# Fitting a minibinder to a fish S100 protein

This site on protein S100 from Percidae, the perch family, posed a mixed chemical problem. Greasy side chains on its helices lay beside acidic residues and a glycine-rich loop, so a binder had to cover nonpolar surface without stranding polar groups away from water.

The target sequence: MSKLQTAMAILIEVFHSYSGKEGDKNKLNKSELKNLLKTELKIDGGDSREIEGMMRELDADRDGEVNFQEYVTLVAAMTMISNEFFQK

The starting minibinder, 90 residues long: SSRENRQMKPRIKLLKAQIMFLALLIPSLKRLVKERKKALAAGEDPEENRRTIAWARSQIKRLKKYRKRMTPKAKREIAELEARLAAEAQ

Predicted complex (target, then binder):
């Protein structure tokens, strides 16, 4: 597999490793998203209100959970910011 | 056009996600600084901890500057796109 195909496979696997733990196995609830961000990206919001705000802005279905499309949107946003600021 | 209208909702979501990521990232780096200052005071890995603190402080400064420039522009674009969507729904 190419590097890009491998990266996409890992991105998908990460989502499902967190979304598959509770409730709807194809969506991230607040707790799962918080754990994903902390474990995978070392982003500790400290205050759950910031995570709640993010979920509200991303949740197209208004069920309080993040589907795969919204997760990819978040990853894109994070990648764009990281590309701008975490280069040498 | 109809194609441009379909692009507005995804664009709004992307811009909002960028703003919110910056809102999470800066406090996370500040907590890292606090954590490493405590480790430094306890005598743990002084060279590594000093390096991490300096790096994190530098990133916080750069991110704050970027947020000051980017967030107003992103919020204006969001407001314009939301107004266009609301007008087209009438």
């Amino acid at each position: 597999m190419s590097k890009l195909q491998t990266a996409m496979a890992i991105l998908i696997e990460v989502f499902h490793s967190y979304s598959g733990k509770e409730g709807d196995k194809n969506k991230l609830n607040k707790s799962e998203l918080k754990n994903l961000l902390k474990t995978e990206l070392k982003i500790d919001g400290g205050d759950s209100r910031e995570i709640e705000g993010m979920m509200r802005e991303l949740d197209a279905d208004r069920d309080g959970e993040v589907n795969f499309q919204e997760y990819v949107t978040l990853v894109a946003a994070m990648t764009m910011i990281s590309n701008e600021f975490f280069q040498k | 056009s109809s194609r441009e209208n379909r692009q507005m909702k995804p664009r709004i979501k992307l811009l909002k996600a960028q703003i919110m990521f910056l809102a999470l990232l800066i406090p996370s780096l500040k907590r890292l600084v606090k954590e490493r200052k405590k480790a430094l005071a306890a005598g743990e890995d002084p060279e590594e901890n000093r390096r991490t603190i300096a790096w994190a402080r530098s990133q916080i400064k750069r991110l704050k500057k970027y947020r000051k420039r980017m967030t107003p522009k992103a919020k204006r674009e969001i407001a314009e796109l939301e107004a266009r969507l609301a007008a087209e729904a009438q």

All structures and binding effects described here were inferred by computation, and none was observed experimentally. Each mutant was made from, and compared with, the template, meaning the best design up to that point.

## Mutant 1: Q18N/L24H

Q18N/L24H scored far below the starting template. On the binder's first helix, Q18 had rested against target A77, and L24 against target E50, I51 and M54. The mutant could not be placed reliably on the target. Polar histidine may have suited that largely greasy patch poorly, but the two replacements were not separated.

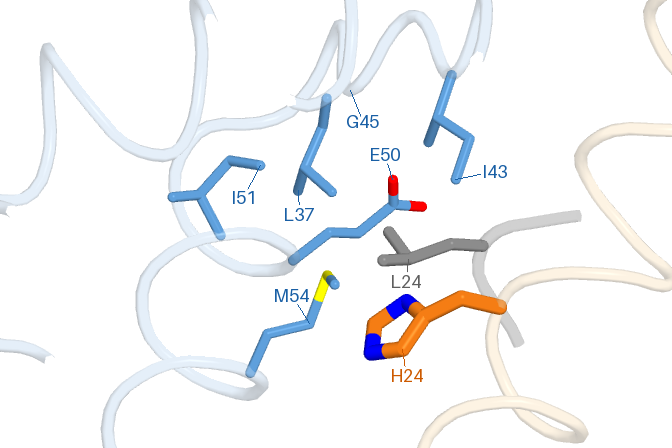
L24H among target I43, E50, I51 and M54, with the old side chain gray, the new one orange and target residues blue. Throughout, dashed lines are the polar contacts of just the one model drawn; the text follows the consensus of the predictions, so the two can differ.

## Mutant 2: M20R

M20R left the prediction essentially unchanged. Arginine kept methionine's contact with target M54, reached G53 and formed a salt bridge with E57. It also sat near the target's positive R56, which may have cancelled the benefit. The template kept M20.

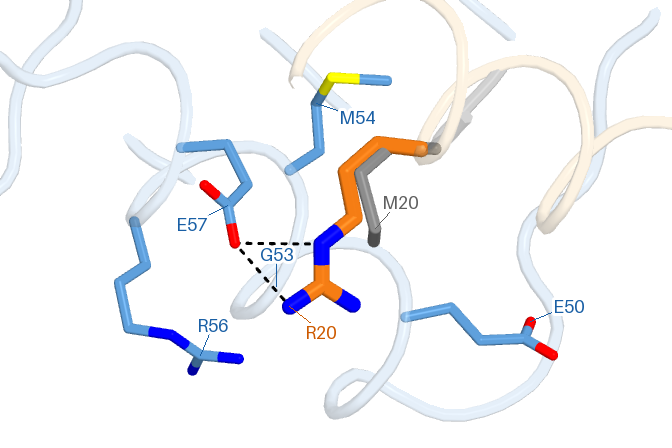
M20R with target G53, M54, R56 and E57.

## Mutant 3: L24I

L24I came out level with the template and was not retained. Isoleucine touched the same target residues as leucine, E50, I51 and M54, suggesting that either hydrophobic shape could serve here.

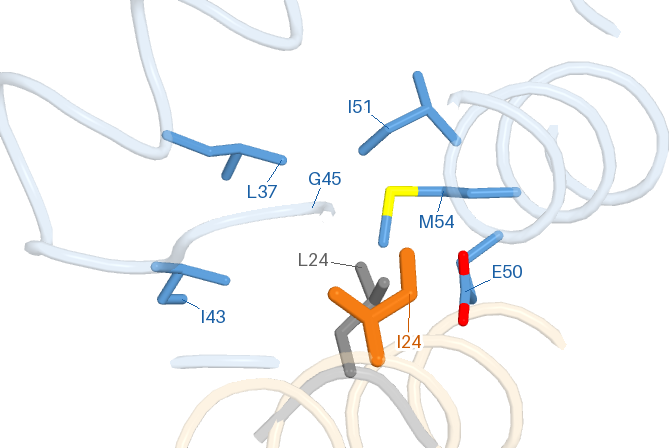
L24I facing target E50, I51 and M54.

## Mutant 4: P27S

P27S brought a large predicted gain and became the template. Proline, in the first helix, had made no consistent target contact, whereas serine hydrogen-bonded to target E50. Binder R31 gained a salt bridge to that same glutamate and contact with target G46, while binder L25 shifted from target F86 to I43. Proline disrupts helical hydrogen bonding, so its removal may have helped alongside the new polar contacts.

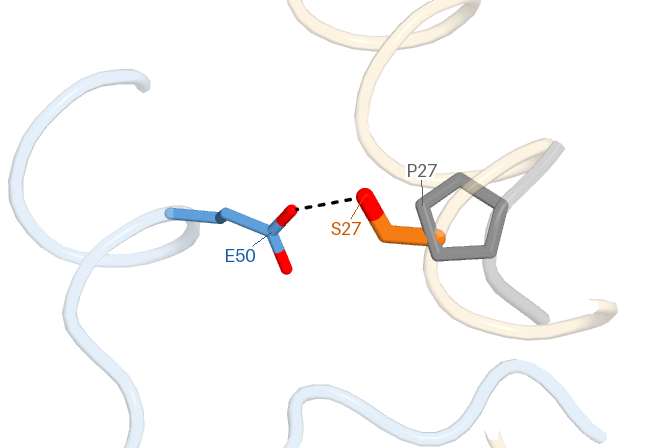
P27S beside target E50.

## Mutant 5: K13V/Q18W

The predicted effect of K13V/Q18W was negative. Valine, like the lysine before it, only grazed the target. Tryptophan exchanged glutamine's contact with target A77 for M80 and I81, perhaps because the ring needed more room, though either replacement could have caused the loss.

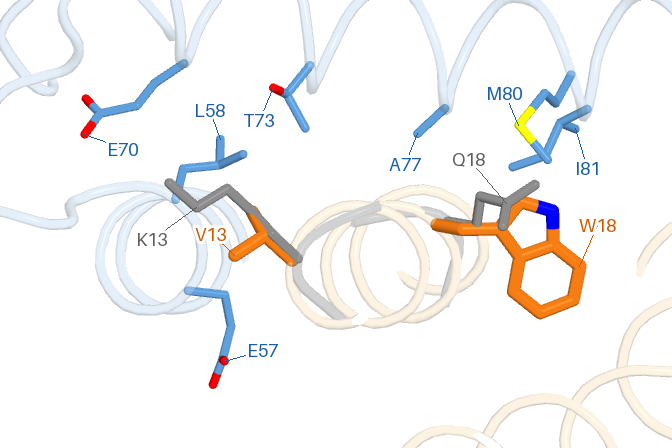
K13V/Q18W with target L58, T73, A77, M80 and I81.

## Mutant 6: S27Q/R31N

S27Q/R31N came out behind in the prediction. Glutamine touched target E50 without serine's hydrogen bond. Asparagine bonded to the backbone of target D44 and G45 but, being neutral, could not reproduce arginine's salt bridges to D44 and E50. The poorer pairing with these acids probably mattered.

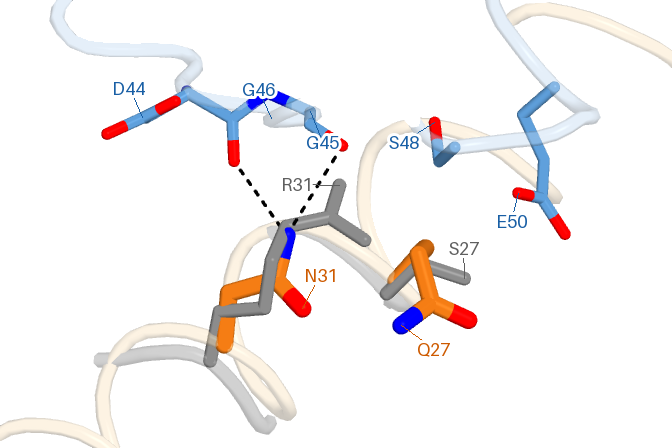
S27Q/R31N near target D44, G45, G46 and E50.

## Mutant 7: R31K

With R31K alone, the design was predicted to bind worse. Lysine preserved the salt bridge to target D44 but lost the bond to its backbone, the contact with G46 and the bridge to E50. Charge alone seemed insufficient: arginine's broad guanidinium group can engage several partners at once.

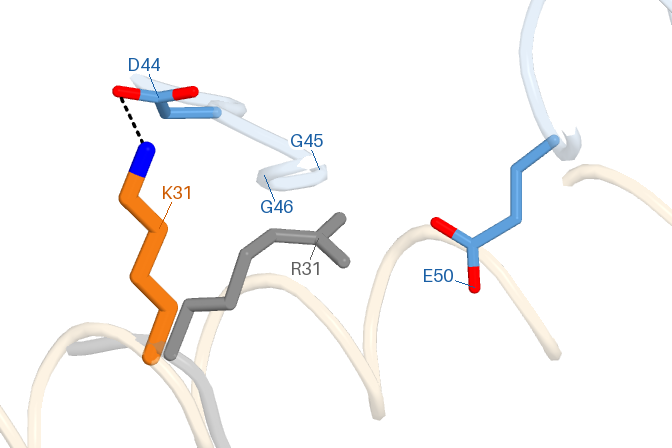
R31K with target D44, G46 and E50.

## Mutant 8: S27L

S27L produced a predicted loss. Leucine lay against target G45 and E50 but had no hydroxyl to offer, and binder R31 lost its bridge to E50. Since leucine favors helices, serine apparently contributed more than the mere absence of proline.

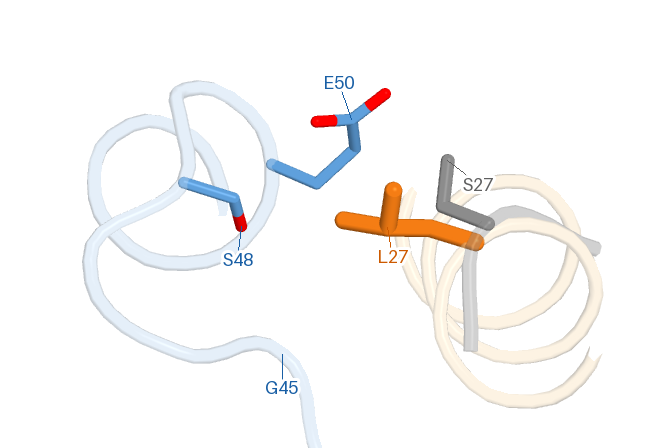
S27L beside target G45, S48 and E50.

## Mutant 9: F21H/R62N

F21H/R62N fell far behind in the prediction. Binder F21 had nestled among target I43, M78 and I81, while R62, on the second helix, had bonded to the backbone of target F85. No trustworthy arrangement emerged for the mutant. A polar ring in that hydrophobic cluster was a plausible cause, although R62N may have contributed.

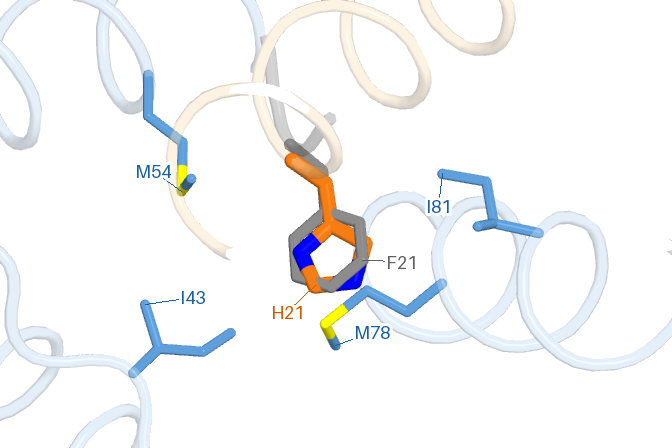
F21H among target I43, M54, M78 and I81.

## Mutant 10: K16R/S27R

K16R/S27R scored below the template. Binder R16 maintained lysine's salt bridge to target E57. Binder R27 bonded to the backbone of target G45 and bridged to E50, while binder R31 lost its own E50 bridge. The two arginines may have competed for one carboxylate.

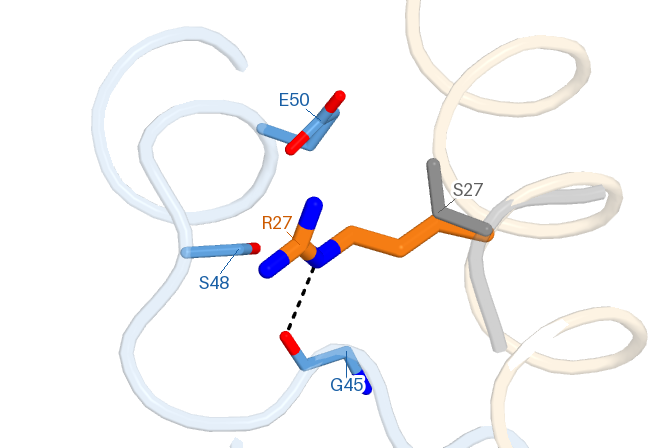
S27R with target G45, S48 and E50.

## Mutant 11: L14F/L63I

For L14F/L63I, the predicted effect was negative. Phenylalanine met the same target residues as leucine, A76, A77 and M80, and isoleucine on the second helix still touched target F85. The contacts did not explain the loss.

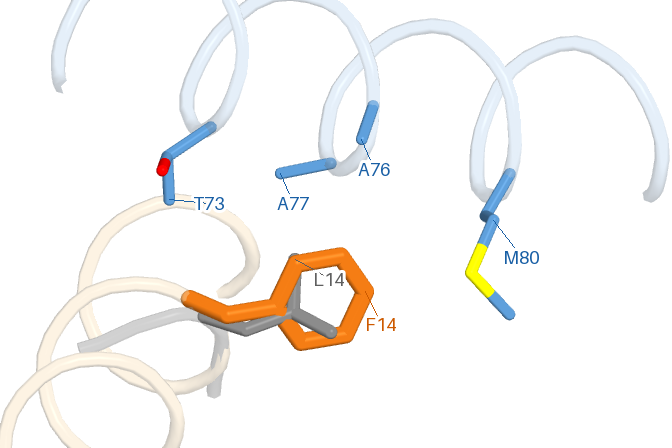
L14F facing target A76, A77 and M80.

## Mutant 12: L14I/S28F

A large predicted loss followed L14I/S28F. Binder I14 retained leucine's partners. F28 lay against target I43 and D44 but gave up serine's hydrogen bond to the D44 backbone, and binder M20 lost contact with target M54. A bulky ring may have fitted poorly against the loop.

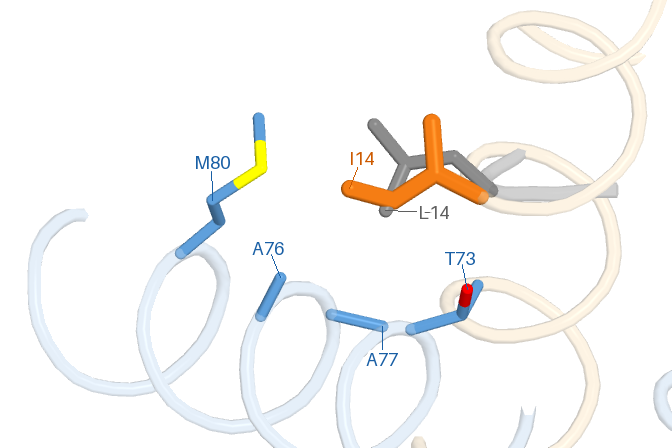
L14I with target T73, A76, A77 and M80.

## Mutant 13: K13L/R31K

K13L/R31K was predicted to bind much worse. Leucine settled against target L58, E70 and T73, which lysine had only brushed, while binder K31 again held only target D44. The loss exceeded that of R31K alone, suggesting that L13 was no help despite its closer packing.

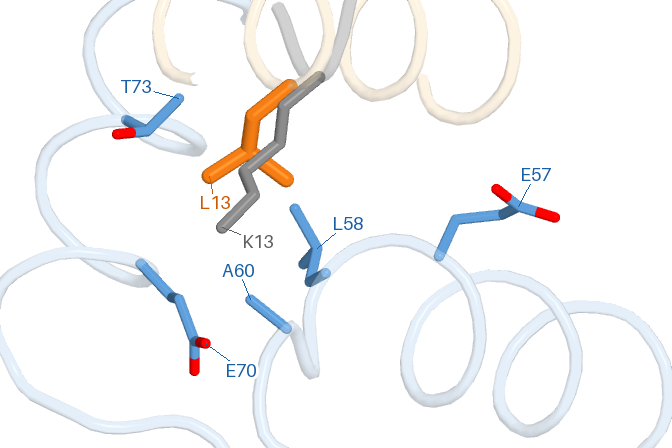
K13L near target L58, E70 and T73.

## Mutant 14: Q18E/S28N

Q18E/S28N scored far below the template. Asparagine kept serine's contact with target I43 and its bond to the D44 backbone, and glutamate touched target M80 as well as A77. These contacts offered no clear explanation, though a charge against nonpolar surface or crowding at the loop could have been costly.

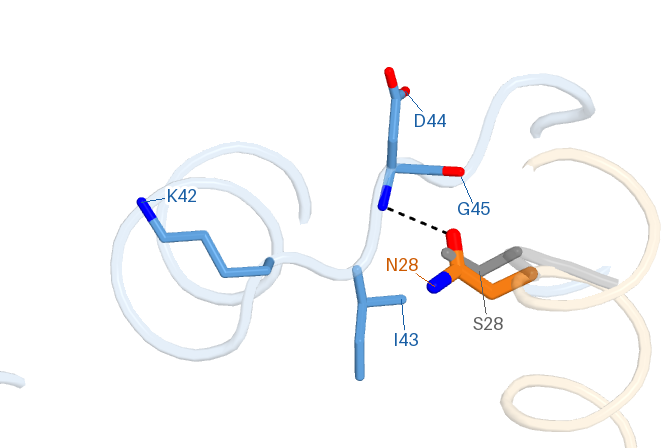
S28N beside target K42, I43, D44 and G45.

## Mutant 15: A17H/L63F

The predicted effect of A17H/L63F was strongly negative. Alanine had scarcely reached target L58 and A77. Histidine pressed against target E57, L58 and T73, and binder K16 lost its packing against E57. Binder F63 still met target F85. Either new ring might have been too bulky.

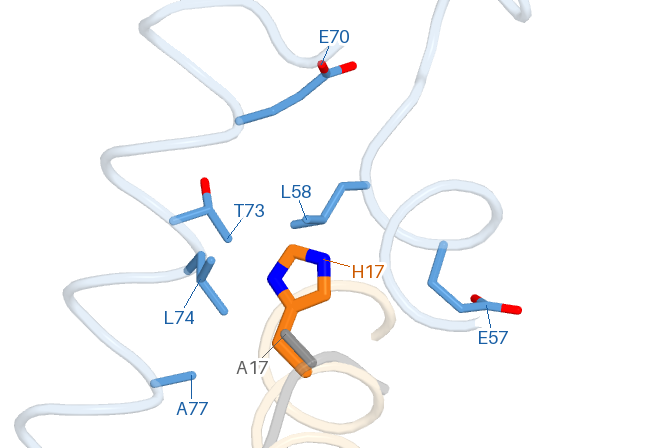
A17H among target E57, L58, T73 and A77.

## Mutant 16: L14I

L14I alone scored about the same as the template and was not kept. Isoleucine held on to target M80 while letting go of A76 and A77. This tolerance pointed to S28F, alone or in combination, as the source of mutant 12's loss.

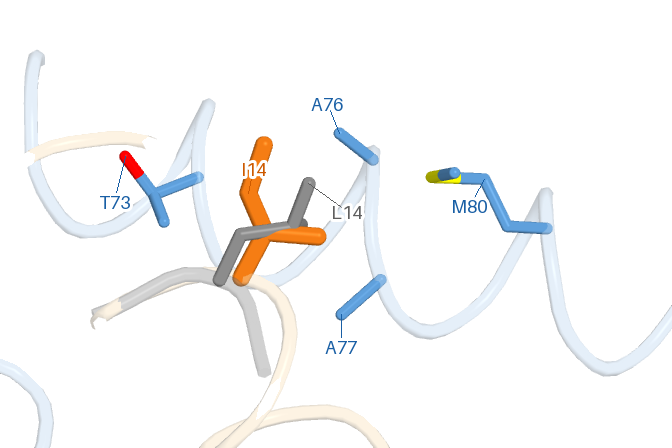
L14I facing target A76, A77 and M80.

## Mutant 17: A17V/Y66F

A17V/Y66F came out ahead in the prediction and became the template. Valine packed against target L58 and A77, apparently filling space that alanine had left. On the second helix, phenylalanine kept tyrosine's contacts with target I81 and E84 and added F85. Both replacements extended nonpolar contact, and neither could be credited alone.

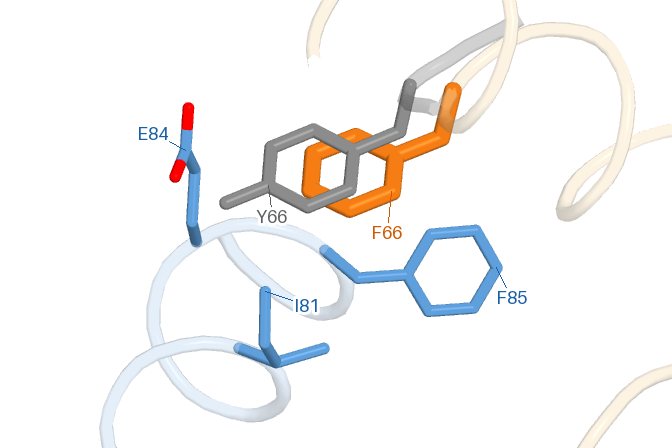
Y66F with target I81, E84 and F85.

## What this target wants from a binder

The best design carried A17V/P27S/Y66F and scored far above the start, with a confidently modelled interface.

Its sequence: SSRENRQMKPRIKLLKVQIMFLALLISSLKRLVKERKKALAAGEDPEENRRTIAWARSQIKRLKKFRKRMTPKAKREIAELEARLAAEAQ

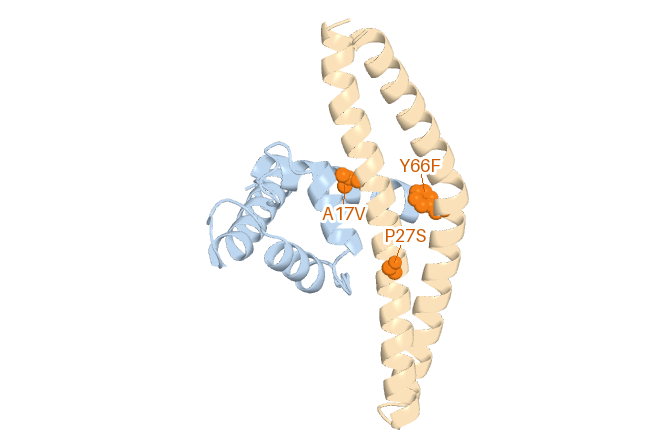
The final complex, with the target pale blue, the binder pale orange and the side chains of A17V/P27S/Y66F as orange spheres.

The predictions favored a hydrophobic face along the binder's first helix. L14 covered target A77 and M80, compact V17 met L58 and A77, F21 sat among I43, M78 and I81, and L24 lay against I43 and E50. Isoleucine was tolerated at 14 and 24, and arginine at 20. From the second helix, R62, L63 and F66 gathered around target F85.

At the acidic edge, the predictions favored specific polar partners: serine at binder position 27 for target E50, serine at 28 for the D44 backbone, and arginine at 31 spanning both acids.

They disfavored lysine at 31 and the larger side chains tried at 27 and 28. Histidine at 17, 21 or 24 and replacements of binder K13 or Q18 also accompanied losses, though only in double mutants. Extra contact alone did not ensure a predicted gain, and every mutant that broke the bridge between binder R31 and target E50 came out behind.